Designing a nanobody against a ribonuclease P protein

The target is the ribonuclease P protein component from Spirochaetaceae.

Target sequence: MKENLTKNERLGKKSDLNRIFANGNTSKCYGAKILFLKSSLTYSRFAITIVRKFGNAVERNYTKRIFREFFRKQKFSIKESYDIVFVVYPGDFSYQNRLEQFNLLIKRANLVKSH

Starting nanobody, numbered sequentially along the chain: QVQLQESGGGLVQAGGSLRLSCAASGRNTDNLVIGWFRQAPGKEREFVAAIRGILGSTKYVDSVKGRFTISRDNSKNTVYLEMNSLKPEDTAVYYCGAKYNYDDGPVDEDSITYWGQGTQVTVSS

This is the structural model for those sequences.
């Protein structure tokens, strides 16, 4: 089993991203924000964007990889039928800081499943 | 729906200065990348300058480097173009253009989704 999200669970199309950035609801914390929009799919889709260049390609790819990992490990606790984009800002943030950002934003967006 | 409103154009003598403003209104405007383009009579619209995000990384066409400065006031959703040492060759209709900042792609005419109406800048000799 690959460590990455399935192809269907990734947002990649320009039109989808543009729609979410245009119409999505937004919540913020120090170092990141989340955009989210209800969709007609039976599952949720996910993307990470770094809206401005920070670090080198290795640093950017690492940041994207850990956010994909956070989502992959928690996706069954996250509500279905949403398009979700994390926007990650540069800063001196540890792995643990980034996990806290992810969890806080999911909670603020009311995207945690109820029992 | 995003709307862009340019202002600040006019007639100025060579060597003079103007400040253009581009005010953005609509949904999620803080997610926009905003740039300036210009179109001289009989020519294609060309890129002038762009600014990305809060950290304000900027890009300029070579012909305006050192003379034009782009800046952003995030509290007003407004982007400014300070134009100094103006030359007759700078005469054009200046447009602001915007796109949502969902990737790190270039800011060029083909990538712009929203355009302002344009403001005339005329530099007399």
């Amino acid at each position: 089993m690959k460590e990455n999200l399935t192809k269907n669970e990734r947002l990649g199309k320009k039109s989808d991203l543009n729609r979410i950035f245009a119409n999505g609801n937004t919540s913020k914390c120090y170092g990141a924000k989340i955009l989210f929009l209800k969709s007609s799919l039976t599952y949720s889709r996910f993307a990470i964007t770094i809206v401005r260049k920070f670090g080198n390609a290795v640093e950017r790819n690492y940041t994207k990889r850990i956010f994909r990992e956070f989502f992959r490990k928690q996706k069954f606790s996250i509500k279905e039928s949403y398009d979700i984009v994390f926007v990650v800002y540069p800063g001196d943030f540890s792995y643990q800081n980034r996990l806290e950002q992810f969890n806080l934003l999911i909670k603020r967006a009311n995207l945690v499943k109820s029992h | 729906q995003v709307q862009l409103q340019e202002s600040g154009g006019g007639l100025v003598q060579a060597g003079g200065s103007l400040r253009l403003s581009c005010a953005a209104s609509g949904r999620n405007t803080d997610n926009l990348v905003i740039g300036w383009f210009r179109q001289a009579p009989g020519k294609e619209r060309e890129f002038v300058a762009a600014i990305r995000g809060i950290l304000g990384s900027t890009k300029y066409v070579d012909s305006v480097k050192g003379r034009f400065t782009i800046s952003r006031d995030n509290s007003k959703n407004t982007v400014y173009l300070e134009m100094n040492s103006l030359k007759p060759e700078d005469t054009a209709v200046y447009y602001c253009g915007a796109k949502y900042n969902y990737d790190d792609g270039p800011v060029d005419e083909d990538s712009i989704t929203y355009w302002g109406q344009g403001t005339q800048v005329t530099v007399s000799s």

All structures and binding effects described here are computed rather than measured.

1. Problem: What happens with phenylalanine in place of the binder's Tyr102, in the CDR3 loop? Solution: Predicted binding is essentially unchanged, so the starting design remains the incumbent, the best so far. Both rings lie against target Lys14, Leu17, Asn18 and Phe21, although a backbone hydrogen bond to target Thr49 disappears. The ring seems to matter more than its hydroxyl.

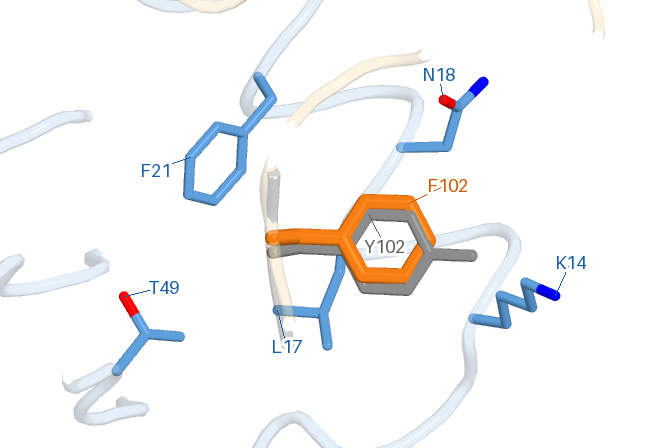
Phenylalanine in place of Tyr102 near target Lys14, Leu17, Asn18 and Phe21, with the old side chain gray, the new one orange and target residues blue. Here and below, any dashes link polar atoms that lie close in one sampled model; the text follows the consensus of the predictions, so the two can differ.

2. Problem: How does leucine fare in place of the binder's Tyr100, also in CDR3? Solution: The mutant is predicted to bind worse and is dropped. Tyrosine rests on target Phe21 and Ala22, whereas leucine yields no reliable model of the complex. A smaller, branched side chain may cover this patch less well than a flat ring.

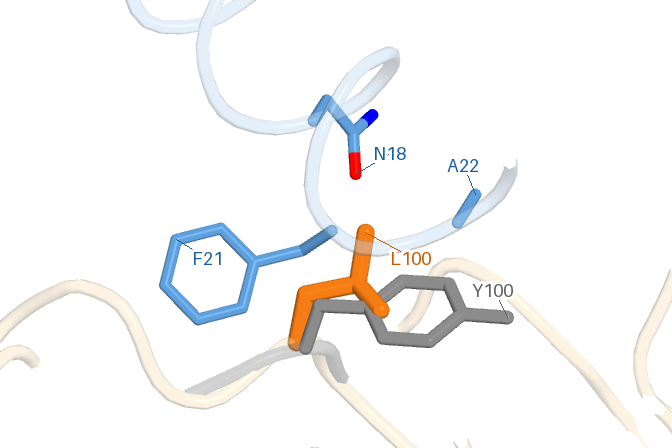
Leucine in place of Tyr100, with target Asn18, Phe21 and Ala22.

3. Problem: What about isoleucine in place of the binder's Arg27, in CDR1? Solution: This mutation is expected to reduce affinity, and the incumbent stays. Arginine lies against target Asn23 and hydrogen-bonds to its backbone. Isoleucine's side chain cannot form that bond, but the mutant's placement is too uncertain to establish a cause.

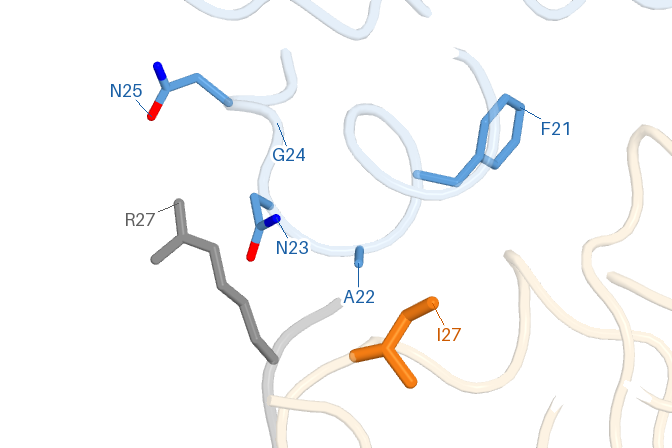
Isoleucine in place of Arg27, with target Ala22, Asn23, Gly24 and Asn25.

4. Problem: What does tryptophan do in place of the binder's Tyr100? Solution: Predicted binding is improved, and this mutant becomes the incumbent. The larger ring keeps target Phe21 and Ala22 and reaches Asn18, suggesting that this helical surface rewards broad aromatic coverage. The nanobody also shifts. Binder Arg27 and Asn28 gain hydrogen bonds along target Gly24 to Thr26, while binder Asn28 and Asn31 lose bonds to the target helix backbone and binder Asp30 leaves target Lys28.

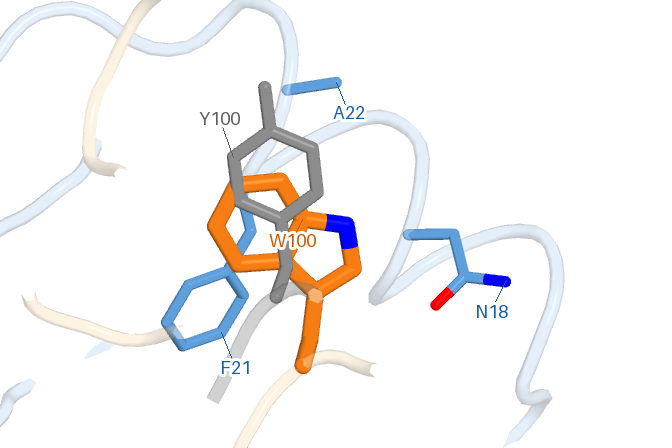
Tryptophan in place of Tyr100, with target Asn18, Phe21 and Ala22.

5. Problem: How about glutamate in place of the binder's Asp30, in CDR1? Solution: Predicted affinity is about the same, and the mutation is set aside. In the shifted pose, aspartate forms a salt bridge with target Lys33, and the longer glutamate preserves it. Elsewhere, binder Arg52 comes close to the target's own Arg52, a pairing of like charges.

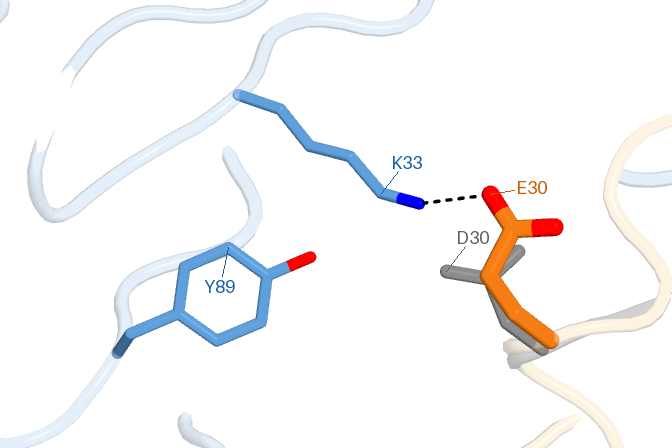
Glutamate in place of Asp30, with target Lys33 and Tyr89.

6. Problem: What follows from tyrosine in place of the binder's Arg27? Solution: The mutant is a far poorer predicted binder and is discarded. The incumbent's arginine touches target Ala22 and Asn23 and hydrogen-bonds to Asn25 and the Gly24 backbone. Tyrosine gives no dependable pose, perhaps because a rigid ring fits awkwardly at the end of the target helix.

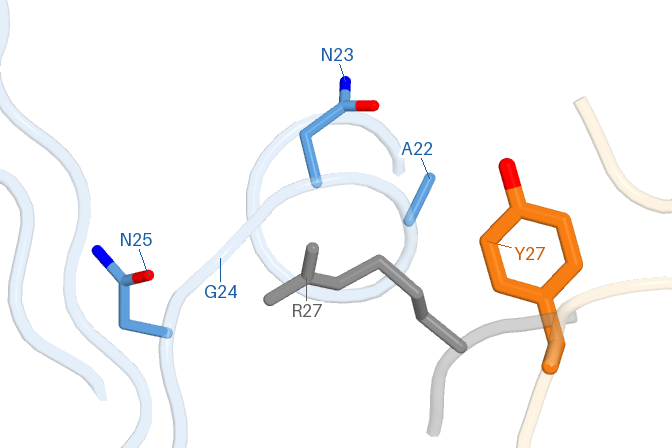
Tyrosine in place of Arg27, with target Ala22, Asn23, Gly24 and Asn25.

7. Problem: And leucine in place of the binder's Arg27? Solution: Predicted binding is roughly level, so arginine stays. Leucine retains the packing on target Ala22 and Asn23 without the hydrogen bonds, while the binder's CDR2 gains contacts with target Lys53 and Phe54. Charge therefore looks dispensable here. Shape may separate leucine from tyrosine and isoleucine, although isoleucine was tried before the pose shifted.

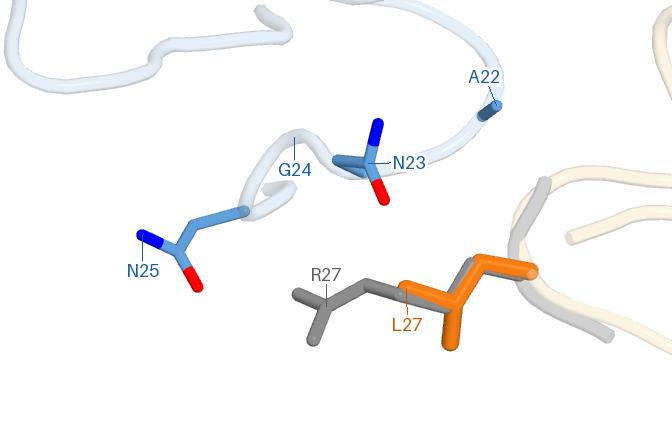
Leucine in place of Arg27, with target Ala22, Asn23, Gly24 and Asn25.

8. Problem: What comes of phenylalanine in place of the binder's Leu55, in CDR2? Solution: Little change in affinity is expected, and the incumbent holds. Leucine leans on target Arg52, whereas phenylalanine only grazes target Lys53. The extra bulk apparently finds no useful surface to cover.

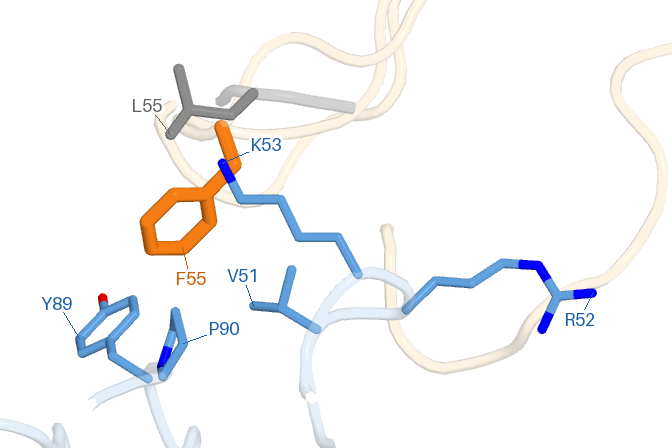
Phenylalanine in place of Leu55, with target Val51, Arg52 and Lys53.

9. Problem: What is the effect of glutamate in place of the binder's Asn28, in CDR1? Solution: Predicted binding is about unchanged, and asparagine is kept. Both residues touch target Leu35 and hydrogen-bond to Thr26. Glutamate cannot donate asparagine's bonds to the target backbone at Phe21 and Gly24, but it forms a salt bridge with target Lys33, which loses its bond to binder Asn31. Gains and losses appear to cancel.

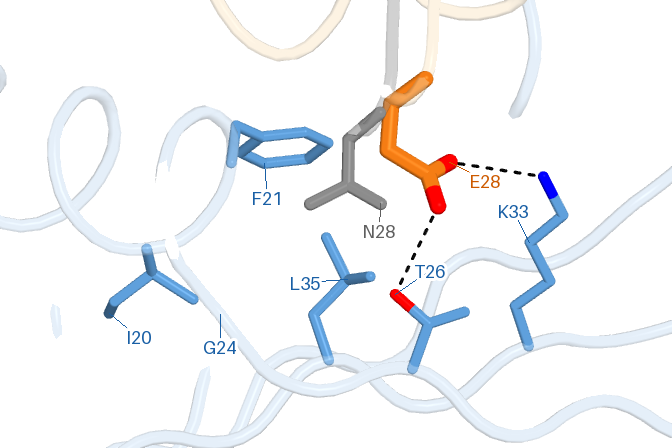
Glutamate in place of Asn28, with target Phe21, Gly24, Thr26, Lys33 and Leu35.

10. Problem: How does the design respond to leucine in place of the binder's Gly53, in CDR2? Solution: Predicted affinity is much higher, making this the new incumbent. Neither residue makes a lasting contact with the target. Instead, neighboring binder Ile54 now packs against target Val51 and Tyr89, and binder Leu55 also reaches Val51. Replacing a flexible glycine may settle the loop into a shape that presents these hydrophobic side chains.

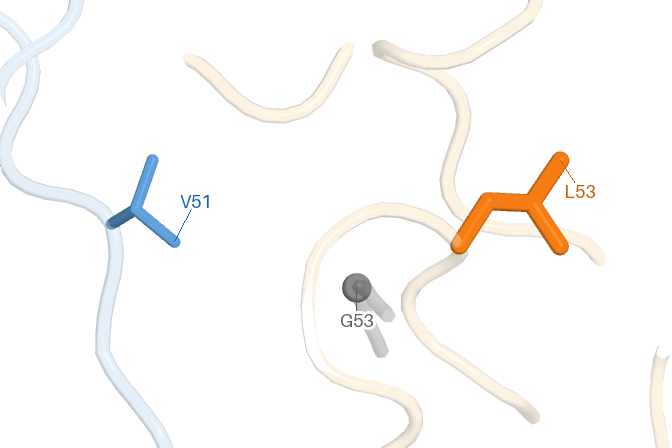
Leucine in place of Gly53, with target Val51.

11. Problem: What if the binder has glutamate in place of Asp30, aspartate in place of Asn101 and phenylalanine in place of Tyr102? Solution: The mutant is a better predicted binder, and all three mutations are carried forward. Glu30 keeps the salt bridge to target Lys33, while Asp101 loses a faint contact with target Thr49. Phe102 retains its packing and adds Thr49, giving up a hydrogen bond to target Asn18. Binder Arg52 also gains contact with target Lys53. Added negative charge might suit this basic target, but Asp101 was never tried alone and the other two were neutral in earlier designs, so no single mutation earns the credit.

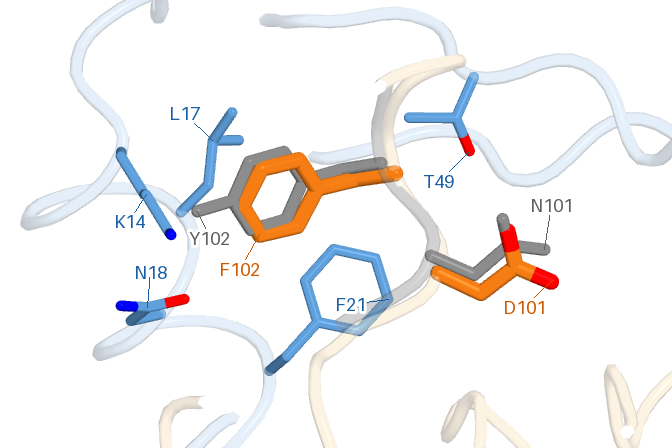
Phenylalanine in place of Tyr102 and aspartate in place of Asn101, with target Lys14, Leu17, Asn18, Phe21 and Thr49.

12. Problem: What results from aspartate in place of Arg52, arginine in place of Ser57 and tyrosine in place of Trp100 in the binder? Solution: Predicted binding is greatly reduced, and none is kept. Binder Arg52 lies along target Arg52, Lys53 and Phe54, contacts that the short aspartate forfeits despite its complementary charge. Arg57 trades serine's hydrogen bond to the target Phe54 backbone for a like-charge approach to target Arg52, and Tyr100 no longer reaches target Asn18. Binder Ala50, Lys59 and Val107 also leave Phe54. The blame cannot be divided, but losing the grip on this loop probably contributes.

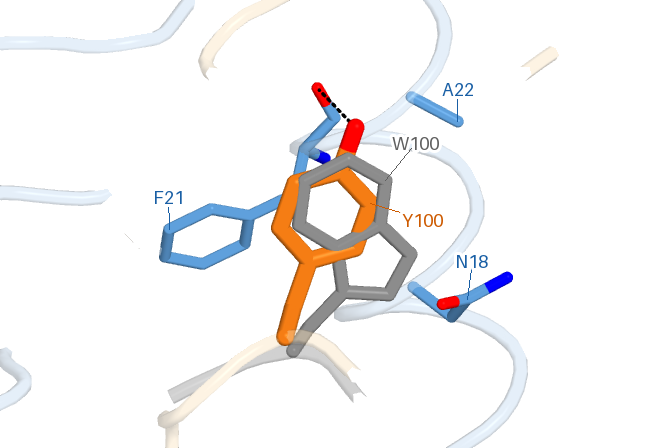
Tyrosine in place of Trp100, with target Asn18, Phe21 and Ala22.

13. Problem: How does valine behave in place of the binder's Thr29, in CDR1? Solution: Lower affinity is predicted, so threonine stays. Neither residue steadily touches the target. Binder Arg27 gains a bond to the target Asn23 backbone and binder Arg52 loses target Lys53, but these changes do not clearly explain the result.

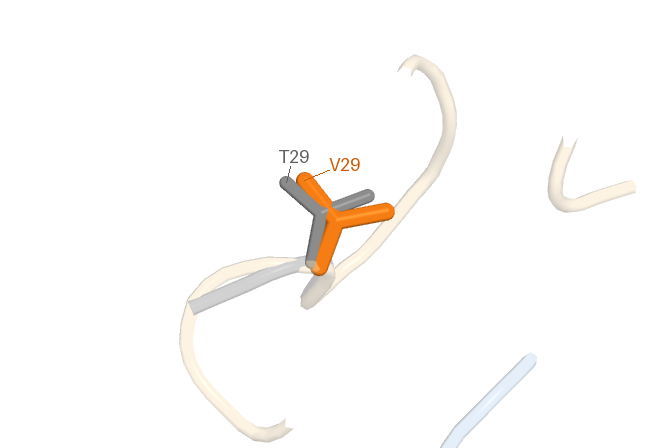
Valine in place of Thr29, with no target residue close enough to draw.

14. Problem: What about phenylalanine in place of the binder's Lys99, at the base of CDR3? Solution: The mutant is predicted to bind worse and is dropped. Neither side chain engages the target, yet binder Arg52 loses its hydrogen bond to the target Arg52 backbone and binder Phe102 slips off target Asn18. The ring may disturb how the binding loops sit.

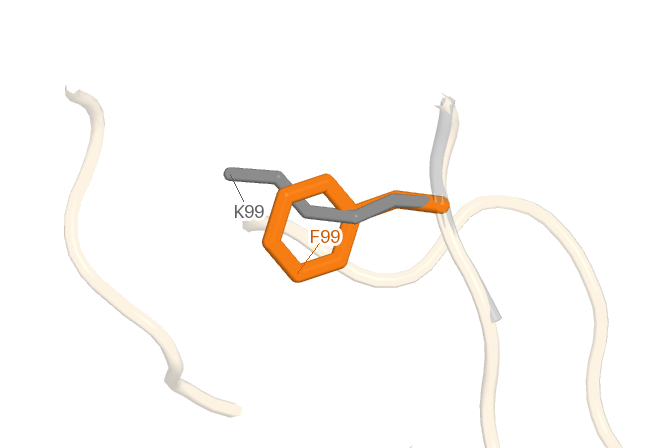
Phenylalanine in place of Lys99, with no target residue close enough to draw.

15. Problem: What happens with proline in place of Ala50, arginine in place of Lys59 and leucine in place of Thr113 in the binder? Solution: The combination is expected to reduce affinity sharply, and the incumbent stands. In CDR3, Leu113 rests on target Asn18, which threonine only brushes. However, positions 50 and 59 both lose target Phe54, and binder Arg52 loses much of its hold on the same loop. Proline could distort the strand leading into CDR2, though it was not tried alone.

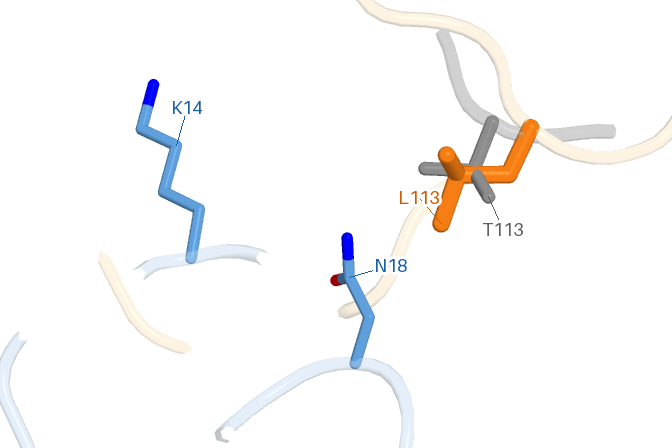
Leucine in place of Thr113, with target Lys14 and Asn18.

16. Problem: How does glutamine fare in place of the binder's Asn28? Solution: Predicted affinity is far lower, so asparagine remains. It bonds to target Thr26 and the backbone of Phe21 and Gly24, while glutamine produces no trustworthy pose. The longer side chain may misplace the amide. Equally long glutamate was tolerated in an earlier design, possibly because its salt bridge compensated.

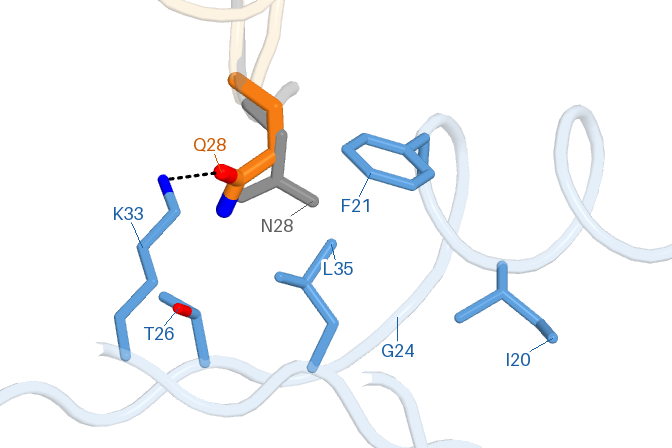
Glutamine in place of Asn28, with target Phe21, Gly24 and Thr26.

17. Problem: What comes of aspartate in place of Glu30, threonine in place of Leu55 and isoleucine in place of Val107 in the binder? Solution: Predicted binding is reduced, and the mutations are not adopted. Asp30 preserves the salt bridge to target Lys33. Thr55 only skims target Val51 and Arg52, and Ile107 in CDR3 scarcely meets target Phe54, where the old residues both pack. Looser packing is a plausible cause, though the individual effects are unresolved.

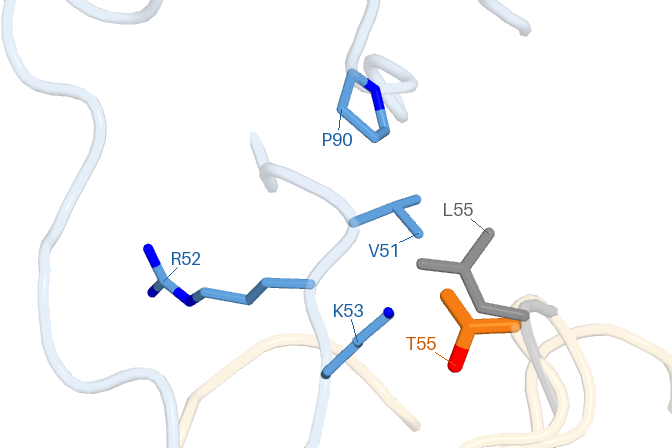
Threonine in place of Leu55, with target Val51, Arg52 and Lys53.

The best design is mutant 11, a far better predicted binder than the start, with a confidently modelled interface. It carries Glu30, Leu53, Trp100, Asp101 and Phe102.

Final sequence: QVQLQESGGGLVQAGGSLRLSCAASGRNTENLVIGWFRQAPGKEREFVAAIRLILGSTKYVDSVKGRFTISRDNSKNTVYLEMNSLKPEDTAVYYCGAKWDFDDGPVDEDSITYWGQGTQVTVSS

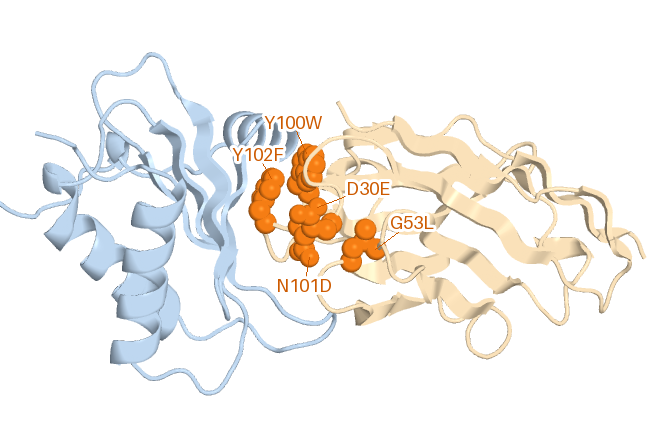
The final complex, with the target pale blue, the binder pale orange and side chains that differ from the start as orange spheres.

Against the target helix from Lys14 to Ala22, the predictions favor aromatic side chains: tryptophan at binder position 100 and phenylalanine or tyrosine at 102. Near target Asn23 to Thr26, they favor arginine or leucine at binder position 27 and asparagine at 28, where glutamate is also tolerated. Either acid at binder position 30 pairs with target Lys33.

Around target Val51 to Phe54, the predictions favor close packing. Leucine at binder position 53 appears to help Ile54 and Leu55 cover target Val51. Binder Ala50, Arg52, Lys59 and Val107 surround target Phe54, Ser57 bonds to its backbone, and binder Asp104 forms a salt bridge with target Arg52.

The predictions argue against leucine at binder position 100, isoleucine or tyrosine at 27, glutamine at 28, and combinations that loosen the hold on target Phe54. Positions without target contact also need care, since valine at 29 and phenylalanine at 99 both lower predicted affinity.